Side-chain swaps in a minibinder against a Frankiaceae recombinase

A phenylalanine at the end of a β-strand is the most distinctive residue of this site, which also takes in a neighbouring helix bearing two arginines. The target is a resolvase/invertase-type recombinase catalytic domain-containing protein from Frankiaceae. All structures and binding effects described here come from computation, and none has been measured.

Target sequence: MAGTVRALSFTRHTGTGDSAEQRDVFTSACAARGWSAGGAVREFGSGLRAWWAALRLVRAGRYDVVVVDSIDRLAETESGQLAALEMLRCAGVRLLVARDGTDTADPVGAELVASLLTV

Starting binder, 63 residues: DIIRAALAAGFDVIEMVAYDLPPPKVVILIYPASASDDGASAEEEERFNKDLSRALDYFLSDN

In silico complex, binder last:
Amino acid sequence: MAGTVRALSFTRHTGTGDSAEQRDVFTSACAARGWSAGGAVREFGSGLRAWWAALRLVRAGRYDVVVVDSIDRLAETESGQLAALEMLRCAGVRLLVARDGTDTADPVGAELVASLLTV
Amino acid sequence: DIIRAALAAGFDVIEMVAYDLPPPKVVILIYPASASDDGASAEEEERFNKDLSRALDYFLSDN
């Protein structure tokens, strides 16, 4: 049976404490789409290790899509954010940017992400 | 709580949670914070990838 889309939240924490807003964004995005809010990967440091872990979980077939609230959650710098998007493109992983609804399974969303990587 | 203690001790922490199982599965990966701008050595990256592979096996199993 074709199942419900299983979503994985990726969140980045900079030591400011409260992650409730990021979780609310994730659960609302899933509810609006009928997706399962299946899991989370939370980065409490820096770099791209947690992002790689999230991509590995989707590539392993545990989840169908990674959800972030905005692109700036991917990394601390713009160059890091572009590197994270390139990792996602190479892995062939679906991304939803919940704050603006960009979904790389849609042609418009895929083109938006592709245009960021070519500029 | 183990995440706060590790962060206070200067470690980086990654938490992976699977909510869609009873009981939920949780994996916490703890690493020394990188002091280098060019990131971890090849040996450190290999260790991280081994630890991640074990975490994935746990998340993919029913036990």

The binder's first strand and the following loop pair with the target's backbone from Gly38 to Phe44. Its first helix covers target Phe44, and its second lies along the target helix carrying Arg49, Arg56 and Leu57. Every swap is in the binder, and each mutant is built on and compared with the running best, initially the starting design.

(1) Val13 to Leu and Ile14 to Tyr alter the first strand, where Val13 rests on target Phe44 and Ile14 on Arg49 and Ala50. Predicted binding is much weaker, and both swaps are dropped. The mutant cannot be placed reliably on the target, perhaps because one or both larger side chains crowd the paired strands.

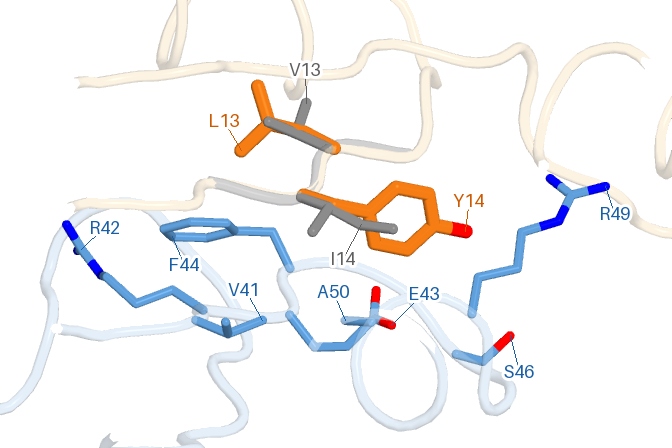
Val13 to Leu and Ile14 to Tyr near target Phe44, Arg49 and Ala50, with old side chains gray, new ones orange and target residues blue. Dashes in these pictures mark polar contacts in a single prediction; the text follows the consensus of the predictions, so the two can differ.

(2) Asp12 to Ala changes a first-strand residue lying against target Gly45, and Tyr31 to Phe a second-strand residue that grazes Arg49. The pair is predicted to be tolerated, without gain, and is not kept. Ala12 only brushes target Phe44, Phe31 settles against Arg49, and binder Ser53 loses its hydrogen bond to Arg56. Small gains and losses may cancel.

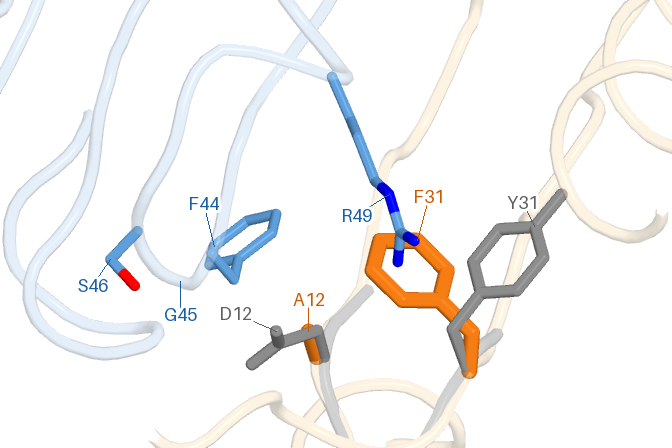
Asp12 to Ala and Tyr31 to Phe beside target Phe44, Gly45 and Arg49.

(3) Val17 to Thr comes with Gly39 to Ala. Val17, in the first strand, forms a backbone hydrogen bond with target Ala40, while the binder's loop residue Gly39 has no lasting contact. Computed binding is essentially unchanged, and the running best stands. Thr17 keeps the backbone bond and Ala39 stays free of the target, which probably explains the indifference.

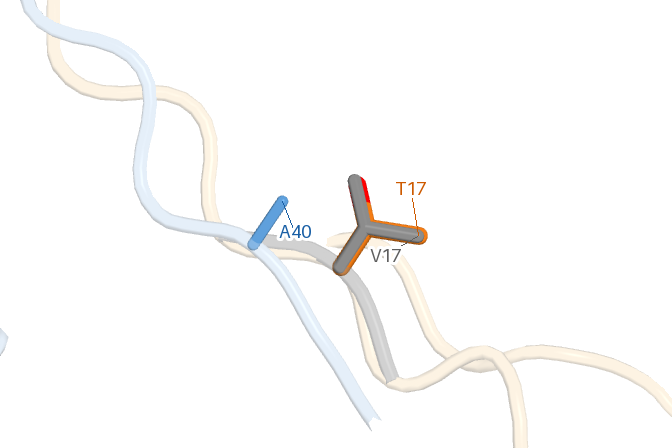
Val17 to Thr next to target Ala40.

(4) Val17 to Ile enlarges the residue paired with target Ala40, and Leu21 to Arg replaces a loop residue that skims Arg62. Predicted binding is stronger, and this mutant becomes the running best. Ile17 adds packing against Ala40 to its backbone bond, whereas Arg21 finds no steady partner. The extra carbon at position 17 plausibly helps, although contacts also shift along both binder helices and neither swap is tested alone.

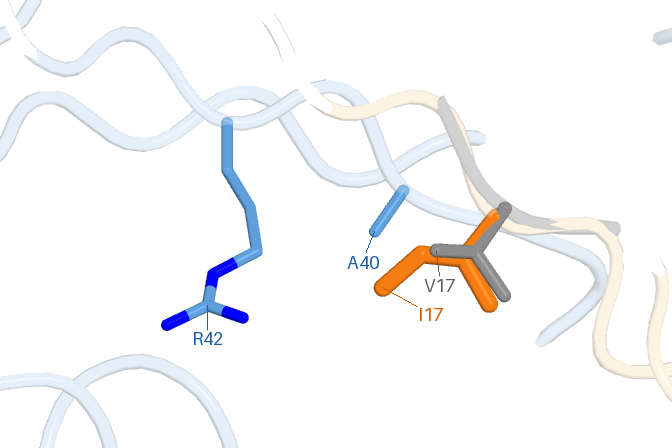
Val17 to Ile with target Ala40 and Arg42.

(5) Asp12 to Glu lengthens the residue beside target Gly45, and Leu56 to Asp replaces a second-helix residue lying on Arg56 and Leu57. Computed binding goes down, and the swaps are discarded. Glu12 forms a salt bridge with target Arg49 but approaches the like-charged Glu43, and Asp56 trades its packing for a salt bridge with Arg62. Binder Asp20 loses its backbone bond to Gly38, and binder Glu45 its bridge to Arg49. The new ion pairs apparently cannot repay these losses.

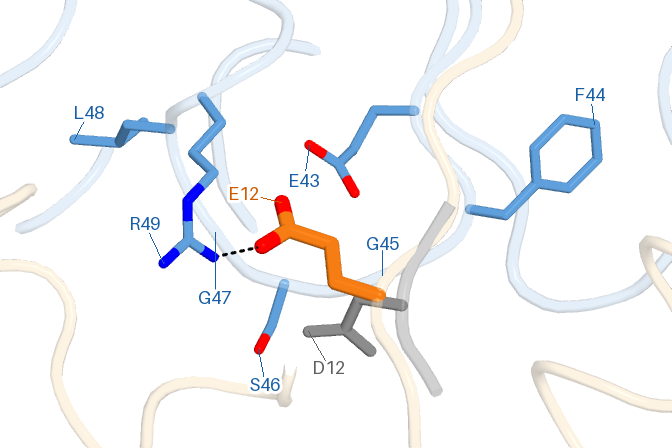
Asp12 to Glu among target Glu43, Gly45 and Arg49.

(6) Arg4 to Asp replaces a first-helix residue hydrogen-bonded to target Thr16, and Val13 to Ala trims the side chain against Phe44. Together they are predicted to improve binding, and both are carried forward. Asp4 has no persistent contact, while Ala13 retains both the backbone bond and the packing with Phe44. Binder Met16 also regains a contact with target Leu57 that lapsed in mutant 4. A smaller residue at 13 may let the strands fit together more easily.

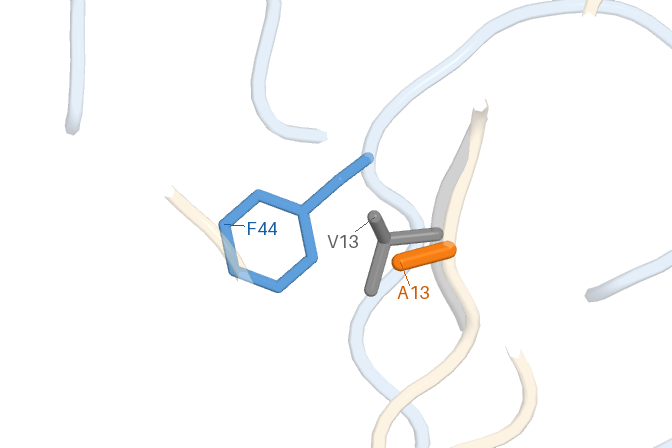
Val13 to Ala against target Phe44.

(7) Asp12 to Ala, beside target Gly45, is combined with Leu56 to Ile, over Arg56 and Leu57. The combination is predicted to be damaging and is set aside. Ala12 makes only glancing contact, while Ile56 keeps both of leucine's partners. Since Ala12 appears tolerated in mutant 2, suspicion falls on isoleucine, whose β-branch suits a helix less well.

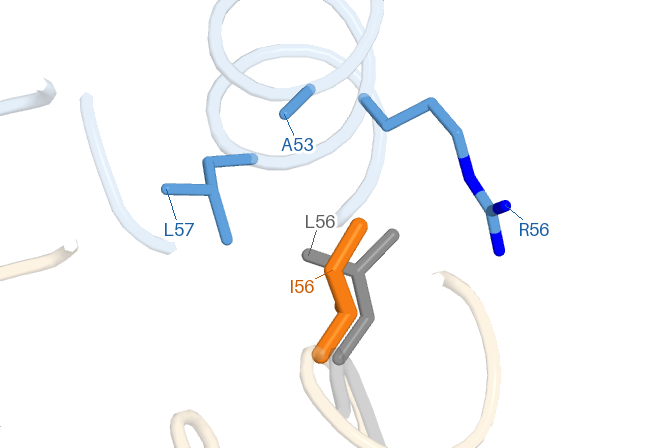
Leu56 to Ile facing target Ala53, Arg56 and Leu57.

(8) Tyr19 to Phe removes the hydroxyl from a loop residue spread over target Gly38, Gly39 and Ala40. Ser53 to Glu replaces a second-helix residue hydrogen-bonded to Arg56. Predicted binding is weaker, and neither is retained. Phe19 keeps tyrosine's contacts and Glu53 forms a salt bridge with Arg56, but binder Met16 and Ile17 lose their packing on Leu57 and Ala40. That loosening may outweigh the added charge pair.

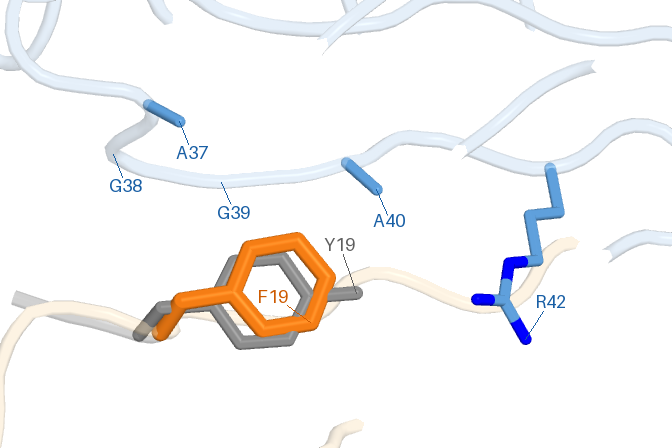
Tyr19 to Phe over target Gly38, Gly39 and Ala40.

(9) Tyr19 to Phe, over the same target stretch, now accompanies Asp20 to Glu. Asp20 makes a backbone bond with target Gly38 and a salt bridge with Arg62. Computed binding goes down, leaving the running best in place. Glu20 keeps the bridge and hydrogen-bonds to target Tyr63 but gives up the backbone bond, a possible cause. Phe19 shows unchanged contacts, yet a cost from the missing hydroxyl cannot be excluded.

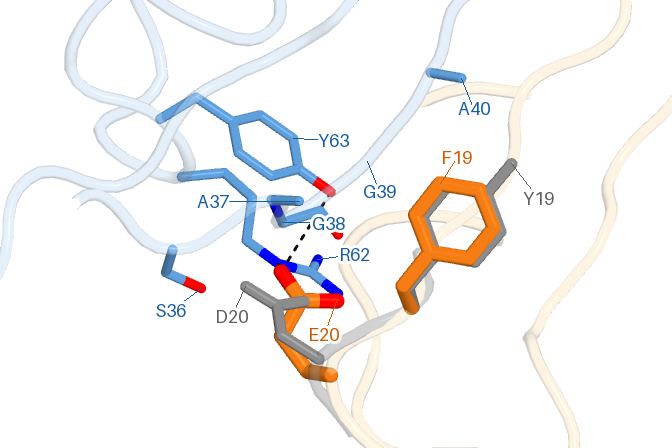
Tyr19 to Phe and Asp20 to Glu near target Gly38, Arg62 and Tyr63.

(10) Met16 to Leu and Ile17 to Ala shorten strand residues that touch target Leu57 and Ala40, respectively. They are predicted to impair binding and are dropped. Leu16 meets target Val41 instead of Leu57, and Ala17 keeps only its backbone bond. Reduced nonpolar reach at either position could account for the decline.

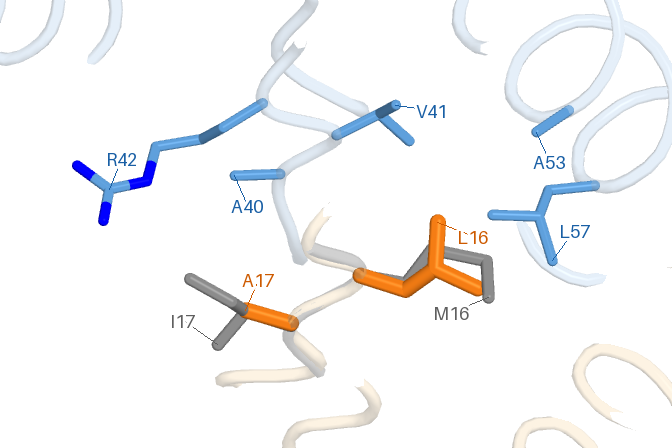
Met16 to Leu and Ile17 to Ala with target Ala40, Val41 and Leu57.

(11) Asp12 to Ser and Leu56 to Val shrink the residues that meet target Gly45 and the Arg56–Leu57 patch. Predicted binding is weaker, so the running best remains. Ser12 scarcely reaches the target, and Val56 holds Arg56 but loses Leu57. With mutants 5 and 7, this suggests that position 56 prefers leucine's length and shape, though all three also change Asp12.

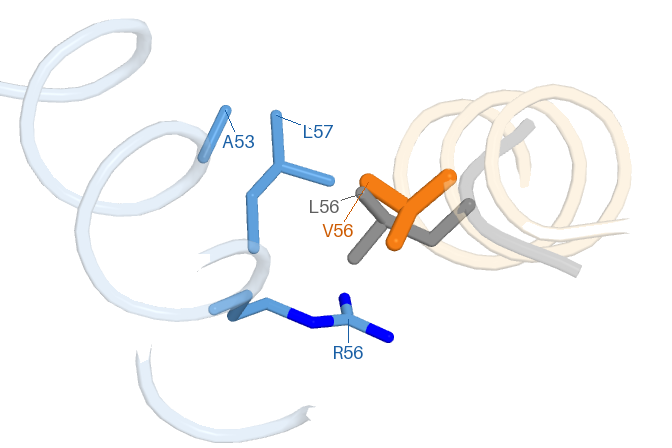
Leu56 to Val opposite target Ala53, Arg56 and Leu57.

(12) Ala13 to Thr alters the residue against target Phe44, and Phe59 to Leu a second-helix residue resting on Leu57. Computed binding goes down sharply, and the mutant is rejected. Thr13 keeps the backbone bond without the packing, Leu59 only grazes the target, and binder Ile17, Ser53 and Leu60 each lose a contact. Either a branched residue at 13 or the missing ring at 59 could unsettle the interface.

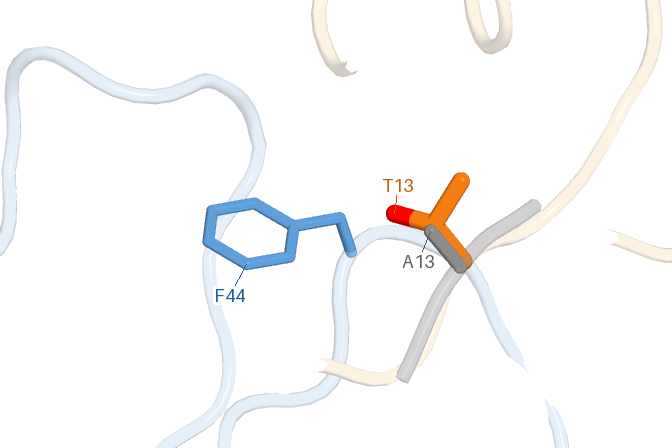
Ala13 to Thr beside target Phe44.

(13) Ile14 to Asp and Phe48 to Gln, in the first strand and second helix, make polar two residues that lie against target Arg49, with Ile14 also touching Ala50. The pair is predicted to be severely damaging and is not kept. No dependable bound arrangement emerges. The aliphatic stem of Arg49 may need nonpolar cover that an opposite charge cannot replace.

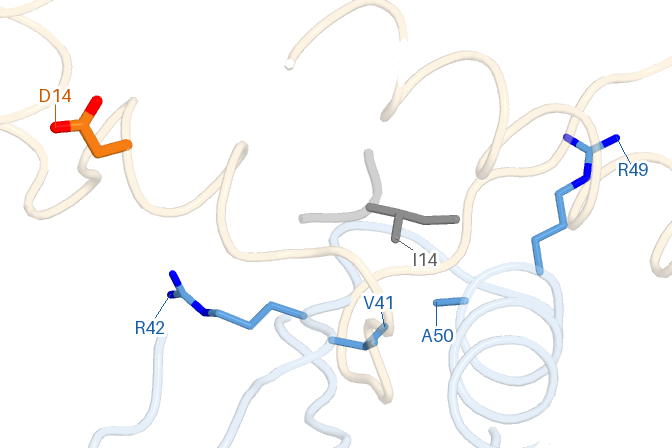
Ile14 to Asp, laid onto the running best's pose, near target Arg49 and Ala50.

(14) Phe48 to Leu changes a neighbour of target Arg49, and Leu60 to Phe a second-helix residue touching Leu57 and Arg62. Predicted binding is far weaker, and both are discarded. Leu48 still meets Arg49 and Phe60 adds target Ala60, so the local contacts do not explain the loss. Elsewhere, binder Met16 moves from Leu57 to Val41 and Ser53 loses its bond to Arg56, hinting at a shifted helix.

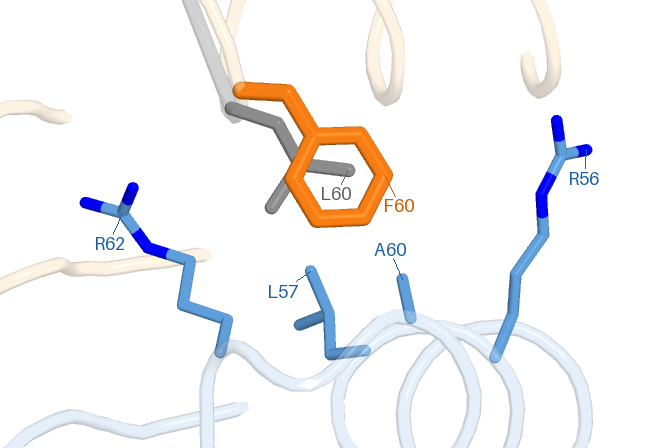
Leu60 to Phe among target Leu57, Ala60 and Arg62.

(15) Asp12 to Ala, at target Gly45, is paired with Asp20 to Glu, at Gly38 and Arg62. The swaps are predicted to impair binding and are dropped. Ala12 makes little contact, and Glu20 exchanges all of aspartate's interactions for a hydrogen bond to target Tyr63. Binder Asp37 gains a bond to the backbone of target Leu48. As in mutant 9, the longer acid seems to disturb pairing with Gly38.

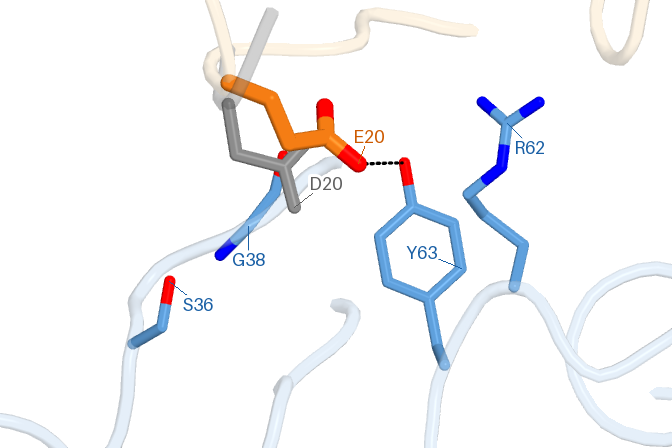
Asp20 to Glu with target Gly38, Arg62 and Tyr63.

(16) Ala13 to Val and Ile17 to Val restore the starting residues against target Phe44 and Ala40. Computed binding goes down steeply, and the running best is retained. Both backbone bonds persist and Val13 still touches Phe44, but Val17 no longer packs against Ala40, and binder Arg21 sits near the like-charged Arg62. These changes seem modest for so large a drop. Because binder Asp4 and Arg21 remain, the result shows that positions 13 and 17 matter as a pair, without separating them.

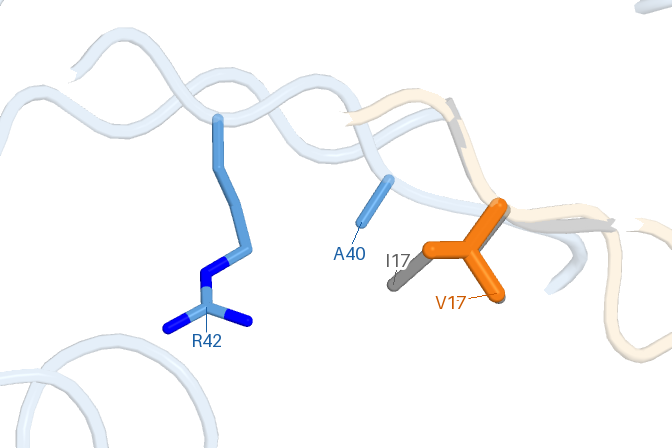
Ile17 to Val beside target Ala40 and Arg42.

The overall best is mutant 6, which carries Arg4 to Asp, Val13 to Ala, Val17 to Ile and Leu21 to Arg. Its predicted binding is much stronger than that of the starting design, and its interface is modelled with confidence.

Final binder: DIIDAALAAGFDAIEMIAYDRPPPKVVILIYPASASDDGASAEEEERFNKDLSRALDYFLSDN

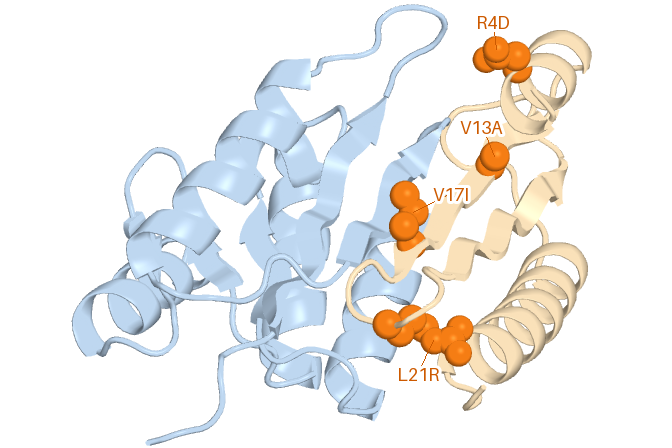
The final complex, with the target pale blue, the binder pale orange and side chains that differ from the start as orange spheres.

The predictions favor a binder that extends the target's sheet, with backbone bonds from positions 13, 15 and 17 to target Phe44, Arg42 and Ala40, and from 19 and 20 to Gly38. Along this stretch they favor a small alanine at 13, isoleucines at 14 and 17, a long methionine at 16, tyrosine at 19 and the shorter acid at 20. Nonpolar binder side chains cover the rest of the site: Ile3 and Leu7 on target Phe44, Phe48 on Arg49, and Leu56, Phe59 and Leu60 around Leu57. Binder Glu15, Asp20 and Glu45 pair with target Arg42, Arg62 and Arg49, and Ser53 bonds to Arg56. Since the swaps come in pairs, single-position preferences remain inferences. With that caution, the predictions argue against bulk or branching at 13, polar replacements at 14 and 48, reshaping the residues around target Leu57, and adding salt bridges at the expense of packing or backbone pairing.